A phenylalanine on a strand of D,D-heptose 1,7-bisphosphate phosphatase from Comamonas marked the middle of this site, with helices and loops around it. The binder was a 67-residue minibinder. The effect of each swap was inferred from a computer model, so structures and outcomes alike were computed rather than measured.

Target sequence: MKVVVFDYLGSIDPDSVGAVMDVSTWQAQPGIADAIAHLNHHGWHVVQAVNQPGLGRGSLEIAELTAVQQRLQKILNAAGGRIEAFFFCPHAPEEHCDCRKPAPGLLLQIAARCGVAPQELWVVGLCQAHIQAGLAVGAKVALVMPDPSLHIDCTPCAQSPLPRYANWMALAHALAPD

Starting binder: GRKFTAEDGLEMVRNFYGEELDEELEELAEEAVENYDDEDSFQKFAAQFWDKDALKEYLKELLEKLR

Here is the predicted structure of the unmutated complex.
């Protein structure tokens, strides 16, 4: 089974300081719908693993999160793709849970639900916590970094450079060549 | 921070599926709330809202442990 795990896919990182989830201004990341559709059509199962600390802090309501996820699914469906599952951690950092990335809990749940070893997952995105969670479970990781001036601290995997792609479609073609 | 429960998971299921929520899915989710009302149950629910057939299968598996 081919499984790829994305982080947040919108215009706002829900884990950033002062993040406000406003459905009216929320936009999907450029190219994500076509990339996910391409992966799905090549036999990839697409899931999300997202830190949502606003839920634990009370600054985000469940209905607001649900509205964003429904809009995302509608955008993906229009392109012929879908996200199979949405895993998230609702905890604020001070709760010290097992699921808030870079802790491995969400990825372990995904692997167990999909019936794969954690090492079989692809964990892809930009955010340091997301990539570090992937490395912690021994997953395959890839960076999507449109701005080459951006840097991610890749410790503990400093011994090998990570695969890096300029955009979502470039990653999708690398994982699923035509 | 606020403690999340299986009832919060049921709210997410109802909000996410809306008019697509069918009687079987609602019954499975309500039965799960009765048996798994703790923080661990919330994460199991919240992690599972993808398509309703897959969610039904997950909830049936979860509840099978009670038999």
């Amino acid at each position: 089974m081919k499984v790829v795990v994305f982080d947040y896919l919108g215009s706002i990182d829900p884990d950033s300081v002062g993040a406000v989830m406003d459905v009216s201004t929320w936009q999907a990341q450029p190219g994500i719908a076509d990339a996910i559709a391409h992966l799905n059509h090549h036999g990839w199962h697409v899931v999300q693993a997202v830190n949502q600390p606003g839920l634990g802090r009370g600054s985000l309501e469940i209905a607001e999160l649900t509205a964003v996820q429904q809009r995302l699914q509608k955008i993906l469906n229009a392109a012929g793709g879908r996200i199979e599952a949405f895993f998230f951690c609702p905890h604020a950092p001070e709760e010290h849970c097992d699921c808030r990335k870079p802790a491995p809990g969400l990825l372990l749940q995904i692997a167990a639900r999909c019936g794969v070893a954690p090492q079989e997952l692809w964990v892809v995105g930009l955010c340091q916590a997301h990539i570090q969670a992937g490395l912690a479970v021994g997953a395959k990781v890839a960076l999507v970094m449109p701005d080459p001036s951006l840097h991610i601290d890749c410790t503990p995997c400093a011994q090998s450079p990570l695969p890096r792609y300029a955009n979502w479609m470039a990653l999708a073609h690398a994982l699923a060549p035509d | 921070g606020r403690k999340f429960t299986a009832e919060d998971g049921l709210e997410m299921v109802r909000n996410f599926y809306g008019e697509e929520l069918d009687e079987e899915l609602e019954e499975l989710a309500e039965e799960a709330v009765e048996n798994y009302d703790d923080e661990d149950s919330f994460q199991k629910f919240a992690a599972q809202f993808w398509d309703k057939d897959a969610l039904k299968e997950y909830l049936k598996e979860l509840l099978e442990k009670l038999r």

That phenylalanine was the target's Phe88, and the binder's Met12, Phe42 and Ala46 initially rested on it. Each variant was made from the best design so far, called the parent, and compared with it.

E61D, in the binder's fourth helix, was predicted to leave binding about the same. Neither glutamate nor the shorter aspartate touched the target steadily, so there was apparently little to lose. The parent stayed.

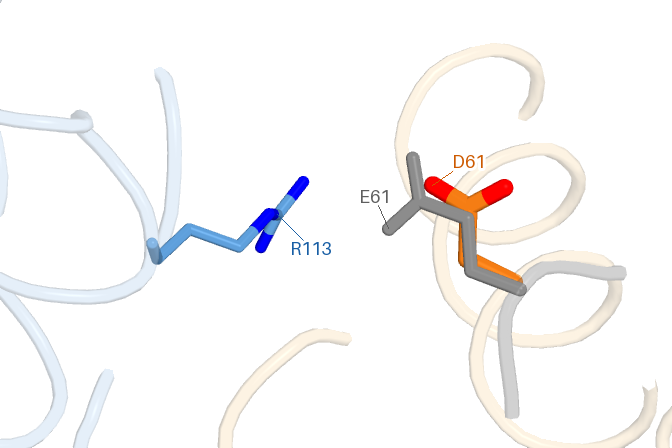
E61D near target Arg113, with the old side chain gray, the new one orange and target residues blue. These views use one predicted model apiece and draw its polar contacts as dashes; the text counts only contacts that most of the models share.

A46S and W50E, in the loops flanking the binder's strand, were predicted to impair binding. Ala46 had rested on target Phe88, while Trp50 only grazed target Gln73, Ile83 and Glu84. The variant could not be placed reliably, leaving no contacts to explain the loss, and was dropped.

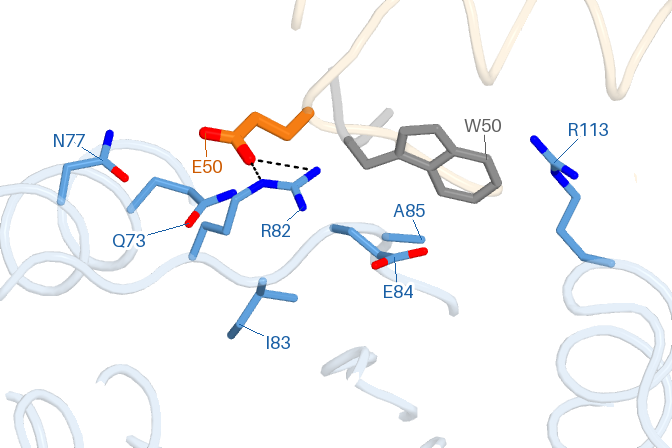
W50E with target Gln73, Arg82, Ile83 and Glu84.

F42L, in the third helix, made little difference to predicted binding. The ring had lain against target Phe88 and Pro90, whereas leucine found no steady partner. New contacts from binder Ala47 to target Phe88 and binder Lys44 to target Gln109 may have compensated. The parent was retained.

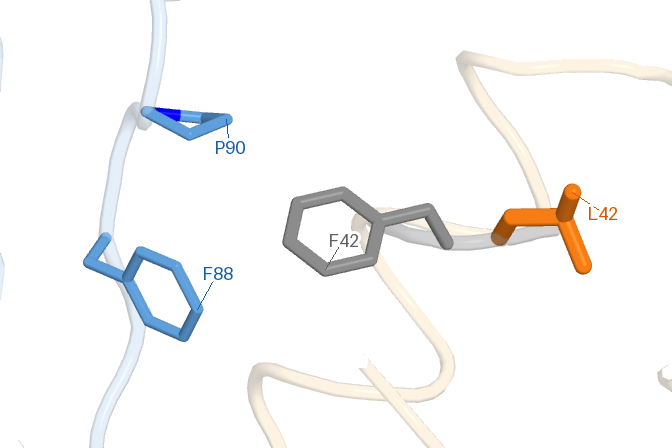
F42L with target Phe88 and Pro90.

Together, F16S, A46S and A47V were predicted to improve binding. In the first helix, Ser16 gave up the ring's packing on target Thr66, Gln69 and Gln70 but kept its backbone hydrogen bond to Gln70. Ser46 added hydrogen bonds to the backbone of target Phe88, and Val47, which favors strands, still packed on target Phe87. Firmer pairing with the target's strand plausibly outweighed the lost ring. This became the parent.

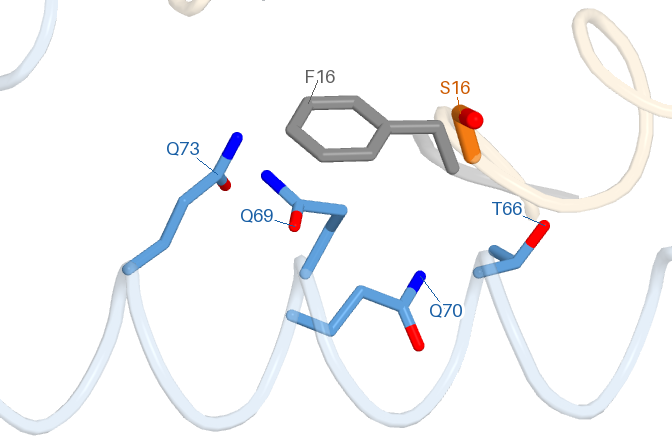
F16S with target Thr66, Gln69, Gln70 and Gln73.

D8E and E61R were predicted to impair binding severely. In this parent, first-helix Asp8 lay against target Ile62, and Glu61 now formed a salt bridge with target Arg113. Arginine facing arginine could turn attraction into repulsion, but no reliable pose emerged to confirm that or clear D8E. Both swaps were discarded.

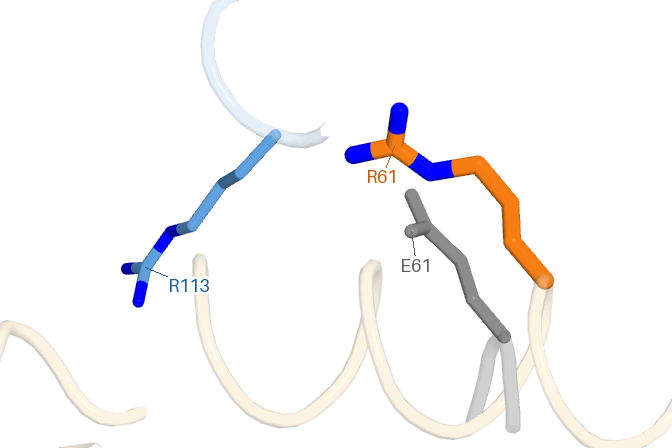
E61R with target Arg113.

With S16F, Q48M and W50E, binding was predicted to improve. Phe16 regained its packing on the target helix. On the binder's strand, Met48 kept the backbone bond to target Phe86 and extended its flexible, nonpolar side chain to target Leu65 and Gln69. Glu50 covered less surface than tryptophan but kept the backbone bond to target Glu84 and added a salt bridge with target Arg82. All three were carried forward. A46S and W50E, which had fared poorly as a pair, now coexisted in the parent, showing how much context mattered.

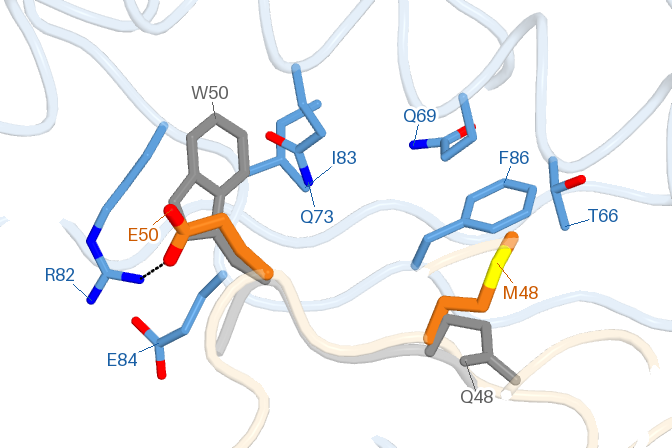
W50E and Q48M with target Gln69, Arg82, Glu84 and Phe86.

F16L, F42Y and Y58M were predicted to impair binding greatly. Leu16 no longer reached target Gln69. Tyr42 traded contact with target His91 for Phe88 and Pro90, hydrogen bonding to the Phe88 backbone, while binder Ser46 lost its backbone bond there. Fourth-helix Met58 still touched target Arg113, though without a ring to stack against it. Disturbed strand pairing was one possible cause, and the variant was set aside.

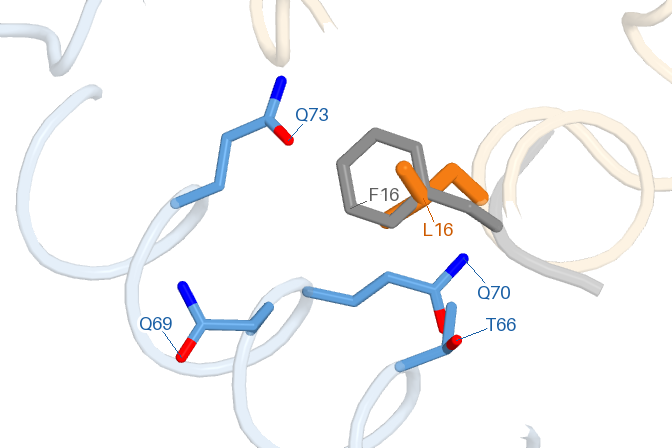
F16L with target Thr66, Gln69 and Gln70.

The combination G1Y, S46F and F49N was predicted to impair binding. At the binder's tip, Tyr1 gained packing around target Glu94 and Glu95. However, bulky Phe46 lost serine's hydrogen bonds to target Phe88. On the strand, Asn49 exchanged packing on target Ala85 and Arg113 for a bond to the Glu84 backbone, which binder Glu50 let go. Gains at the rim apparently could not repay losses along the strand, and the parent stood.

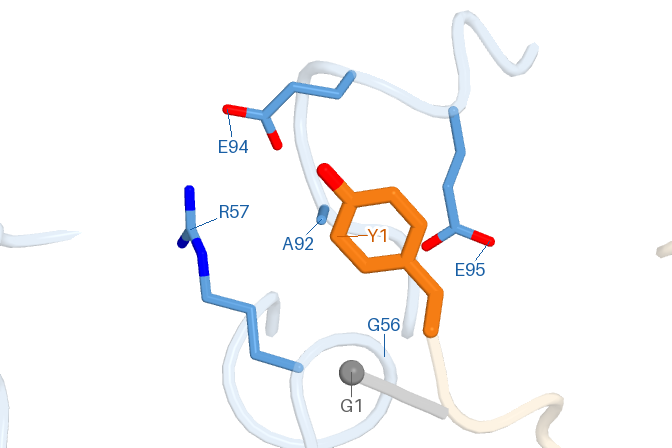
G1Y with target Gly56, Ala92, Glu94 and Glu95.

F4Y, in the binder's opening loop, was predicted to improve binding. Phenylalanine had touched target Leu55, Ile62, Phe88 and Pro90, and tyrosine kept only Leu55 and Pro90, so the contacts did not explain the gain. Tyr4 was adopted.

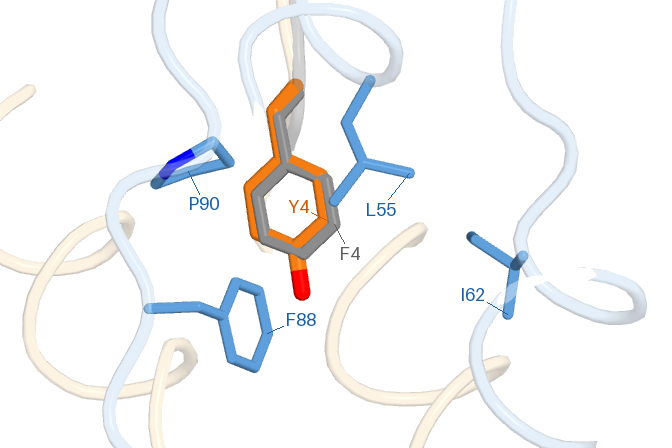
F4Y with target Leu55, Ile62, Phe88 and Pro90.

Two third-helix swaps, F42L and F45L, were predicted to improve binding. Phe42 had by now only brushed target His91, whereas Leu42 settled against both Pro90 and His91. Position 45 lost a faint contact with target Phe88, and binder Glu39 gained a hydrogen bond to target His91. Smaller side chains may have let the helix seat better, although F42L alone had earlier been neutral. Both were kept.

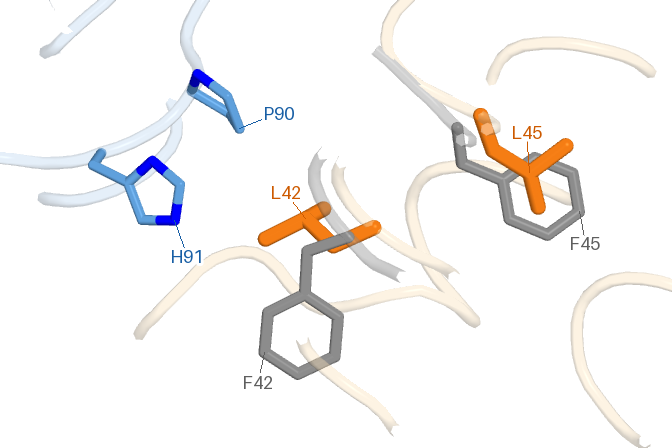
F42L and F45L with target Pro90 and His91.

For L45R and E61Q, the prediction was sharply impaired binding. Neither residue at position 45 touched the target steadily, and neutral Gln61 lost the salt bridge to target Arg113. The missing charge was a likely contributor, though arginine could also have unsettled the binder's own packing. The parent remained.

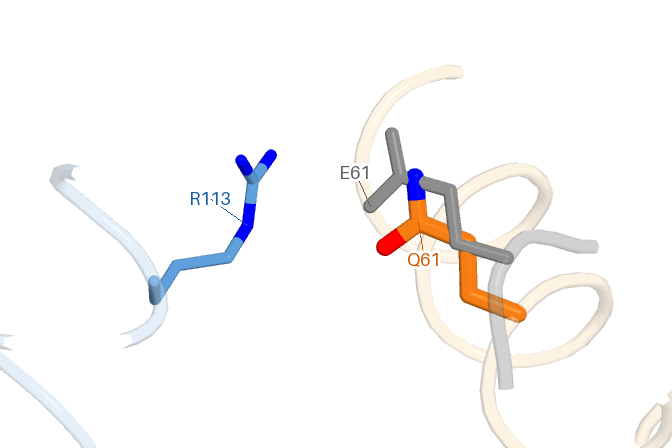
E61Q with target Arg113.

E11M, in the first helix, was predicted to impair binding. Both side chains touched target Ile62, but binder Asn15 lost its contact there and binder Glu39 lost its bond to target His91. The cost may have been indirect, and the swap was not kept.

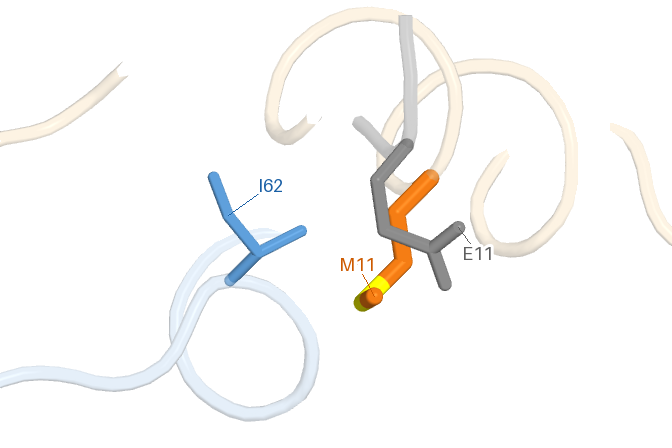
E11M with target Ile62.

K3Y, L42Q and V47L were predicted to impair binding markedly. In the opening loop, Tyr3 packed on target Glu95, which lysine had only skimmed. Polar Gln42 gave up target Pro90 and scarcely reached His91, while Leu47 still met target Phe87. The binder's first helix also shed contacts with target Ile62, Thr66 and Gln69, suggesting a wider shift. None was carried forward.

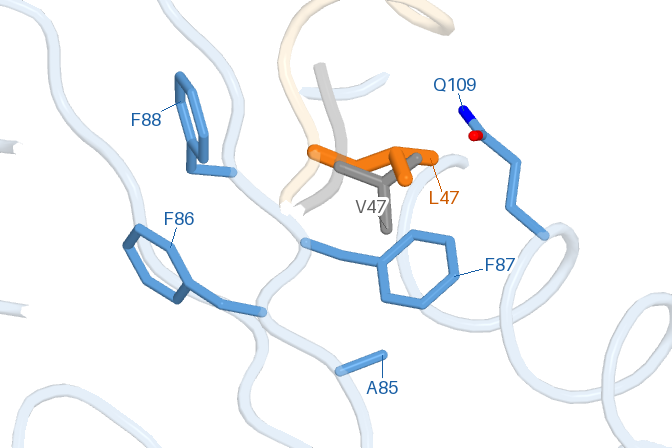
V47L with target Phe86, Phe87, Phe88 and Gln109.

Y4Q and A54L were predicted to impair binding heavily. Tyr4 had by then covered target Leu55, Ile62, Phe88 and Pro90, while fourth-helix Ala54 lay at the fringe of target Arg113. No dependable pose was found. Glutamine probably suited that hydrophobic patch poorly, but crowding by Leu54 could not be excluded. The parent held.

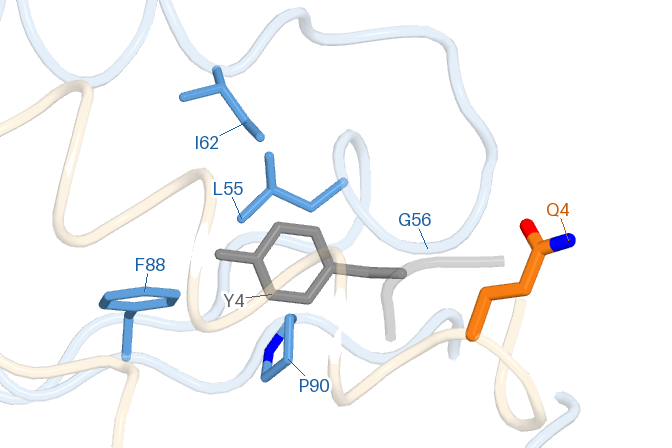
Y4Q, laid onto the earlier design's pose, with target Leu55, Ile62, Phe88 and Pro90.

Y4F with G9R was predicted to improve binding. Phe4 covered the same patch as tyrosine, first-helix Arg9 lightly touched target Pro90 where glycine had no partner, and binder Arg2 regained a backbone bond to target Gly56, although binder Met12 and Leu42 lost some packing. Since F4Y had earlier helped, this did not establish phenylalanine as the better ring. Replacing glycine may instead have steadied the helix. This became the parent.

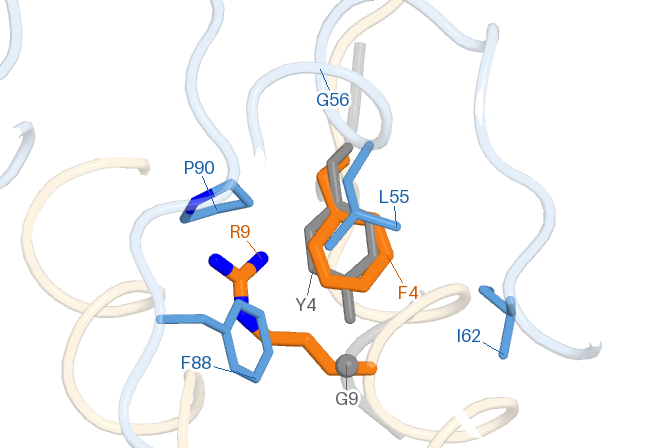
Y4F and G9R with target Leu55, Gly56, Ile62, Phe88 and Pro90.

V47T and F49Y, both on the strand, were predicted to impair binding substantially. Thr47 stayed on target Phe87 and added a hydrogen bond to Gln109, while Tyr49 kept target Ala85 but left Arg113. Hydroxyls are costly to strip of water, which may have outweighed the new bond. Both were dropped.

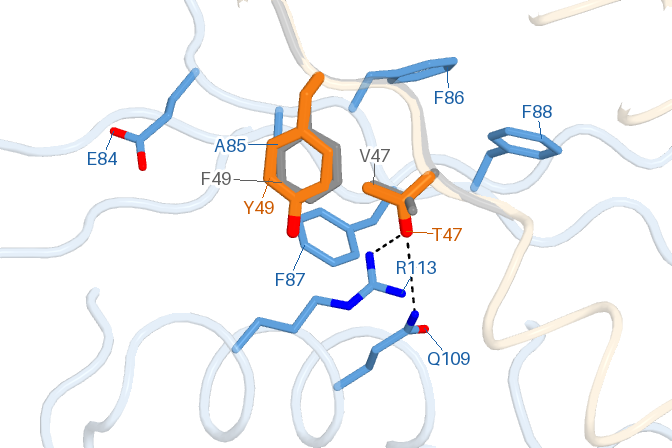
V47T and F49Y with target Ala85, Phe87, Gln109 and Arg113.

R9K and F49Y were also predicted to impair binding. Lys9 lost the light touch on target Pro90, Tyr49 hydrogen bonded to target Arg113 instead of packing on it, and binder Gln43 lost its backbone bond to target Gln109. Two setbacks cast suspicion on Tyr49, though it was never tested alone. The parent was unchanged.

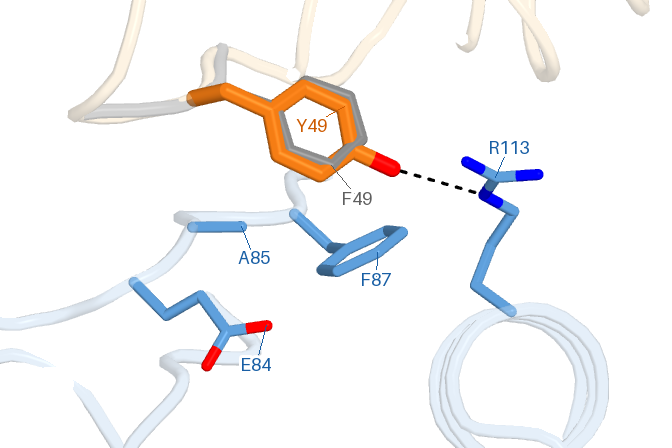
F49Y with target Ala85 and Arg113.

K44E, V47A and Y58F were predicted to impair binding strongly. Third-helix Glu44 reached target Phe87 and Arg113, where lysine had only grazed Gln109. Ala47 kept target Phe87 and added a backbone bond to Phe86, and Phe58 stayed on target Arg113. Lost contacts from binder Phe16 to target Thr66 and binder Gln43 to target Cys99 and Gln109 hinted at a shifted fit, without clearly explaining so large a drop. The variant was discarded.

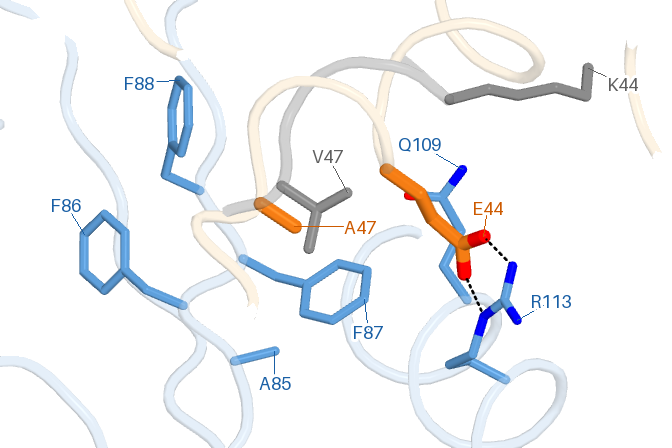
V47A and K44E with target Phe86, Phe87, Gln109 and Arg113.

The best design overall was therefore the one produced by Y4F and G9R. It differed from the start by G9R, F42L, F45L, A46S, A47V, Q48M and W50E, and was predicted to bind far better, with a confidently modelled interface.

Final binder: GRKFTAEDRLEMVRNFYGEELDEELEELAEEAVENYDDEDSLQKLSVMFEDKDALKEYLKELLEKLR

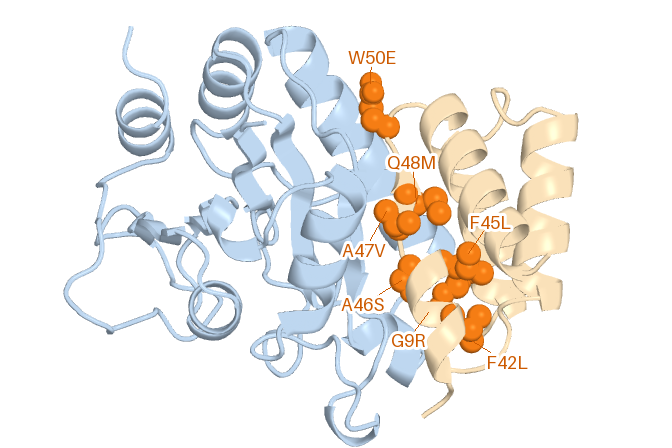
The final complex, with the target pale blue, the binder pale orange and side chains that differ from the start as orange spheres.

The predictions favored a binder that paired its backbone with target Glu84, Phe86 and Phe88. Along that stretch, the binder did best with small, polar Ser46, branched Val47 on target Phe87, Met48 on target Phe86, Phe49 against target Ala85 and Arg113, and acidic Glu50 facing target Arg82. The hydrophobic patch of target Leu55, Ile62, Phe88 and Pro90 suited an aromatic ring at binder position 4, supported by Met12. Binder Asn15 and Phe16 covered the target helix around Thr66 and Gln70, binder Gln43 hydrogen bonded to target Phe88 and Gln109, and target Arg113 was met by binder Tyr58 and a negative charge at 61.

The predictions disfavored variants with bulk at binder position 46, polar replacements at 47 or 49, glutamine at 4 or 42, methionine at 11, or loss of the acid at 61 once its salt bridge had formed. Most of those swaps came in combinations, so they were cautions rather than isolated effects.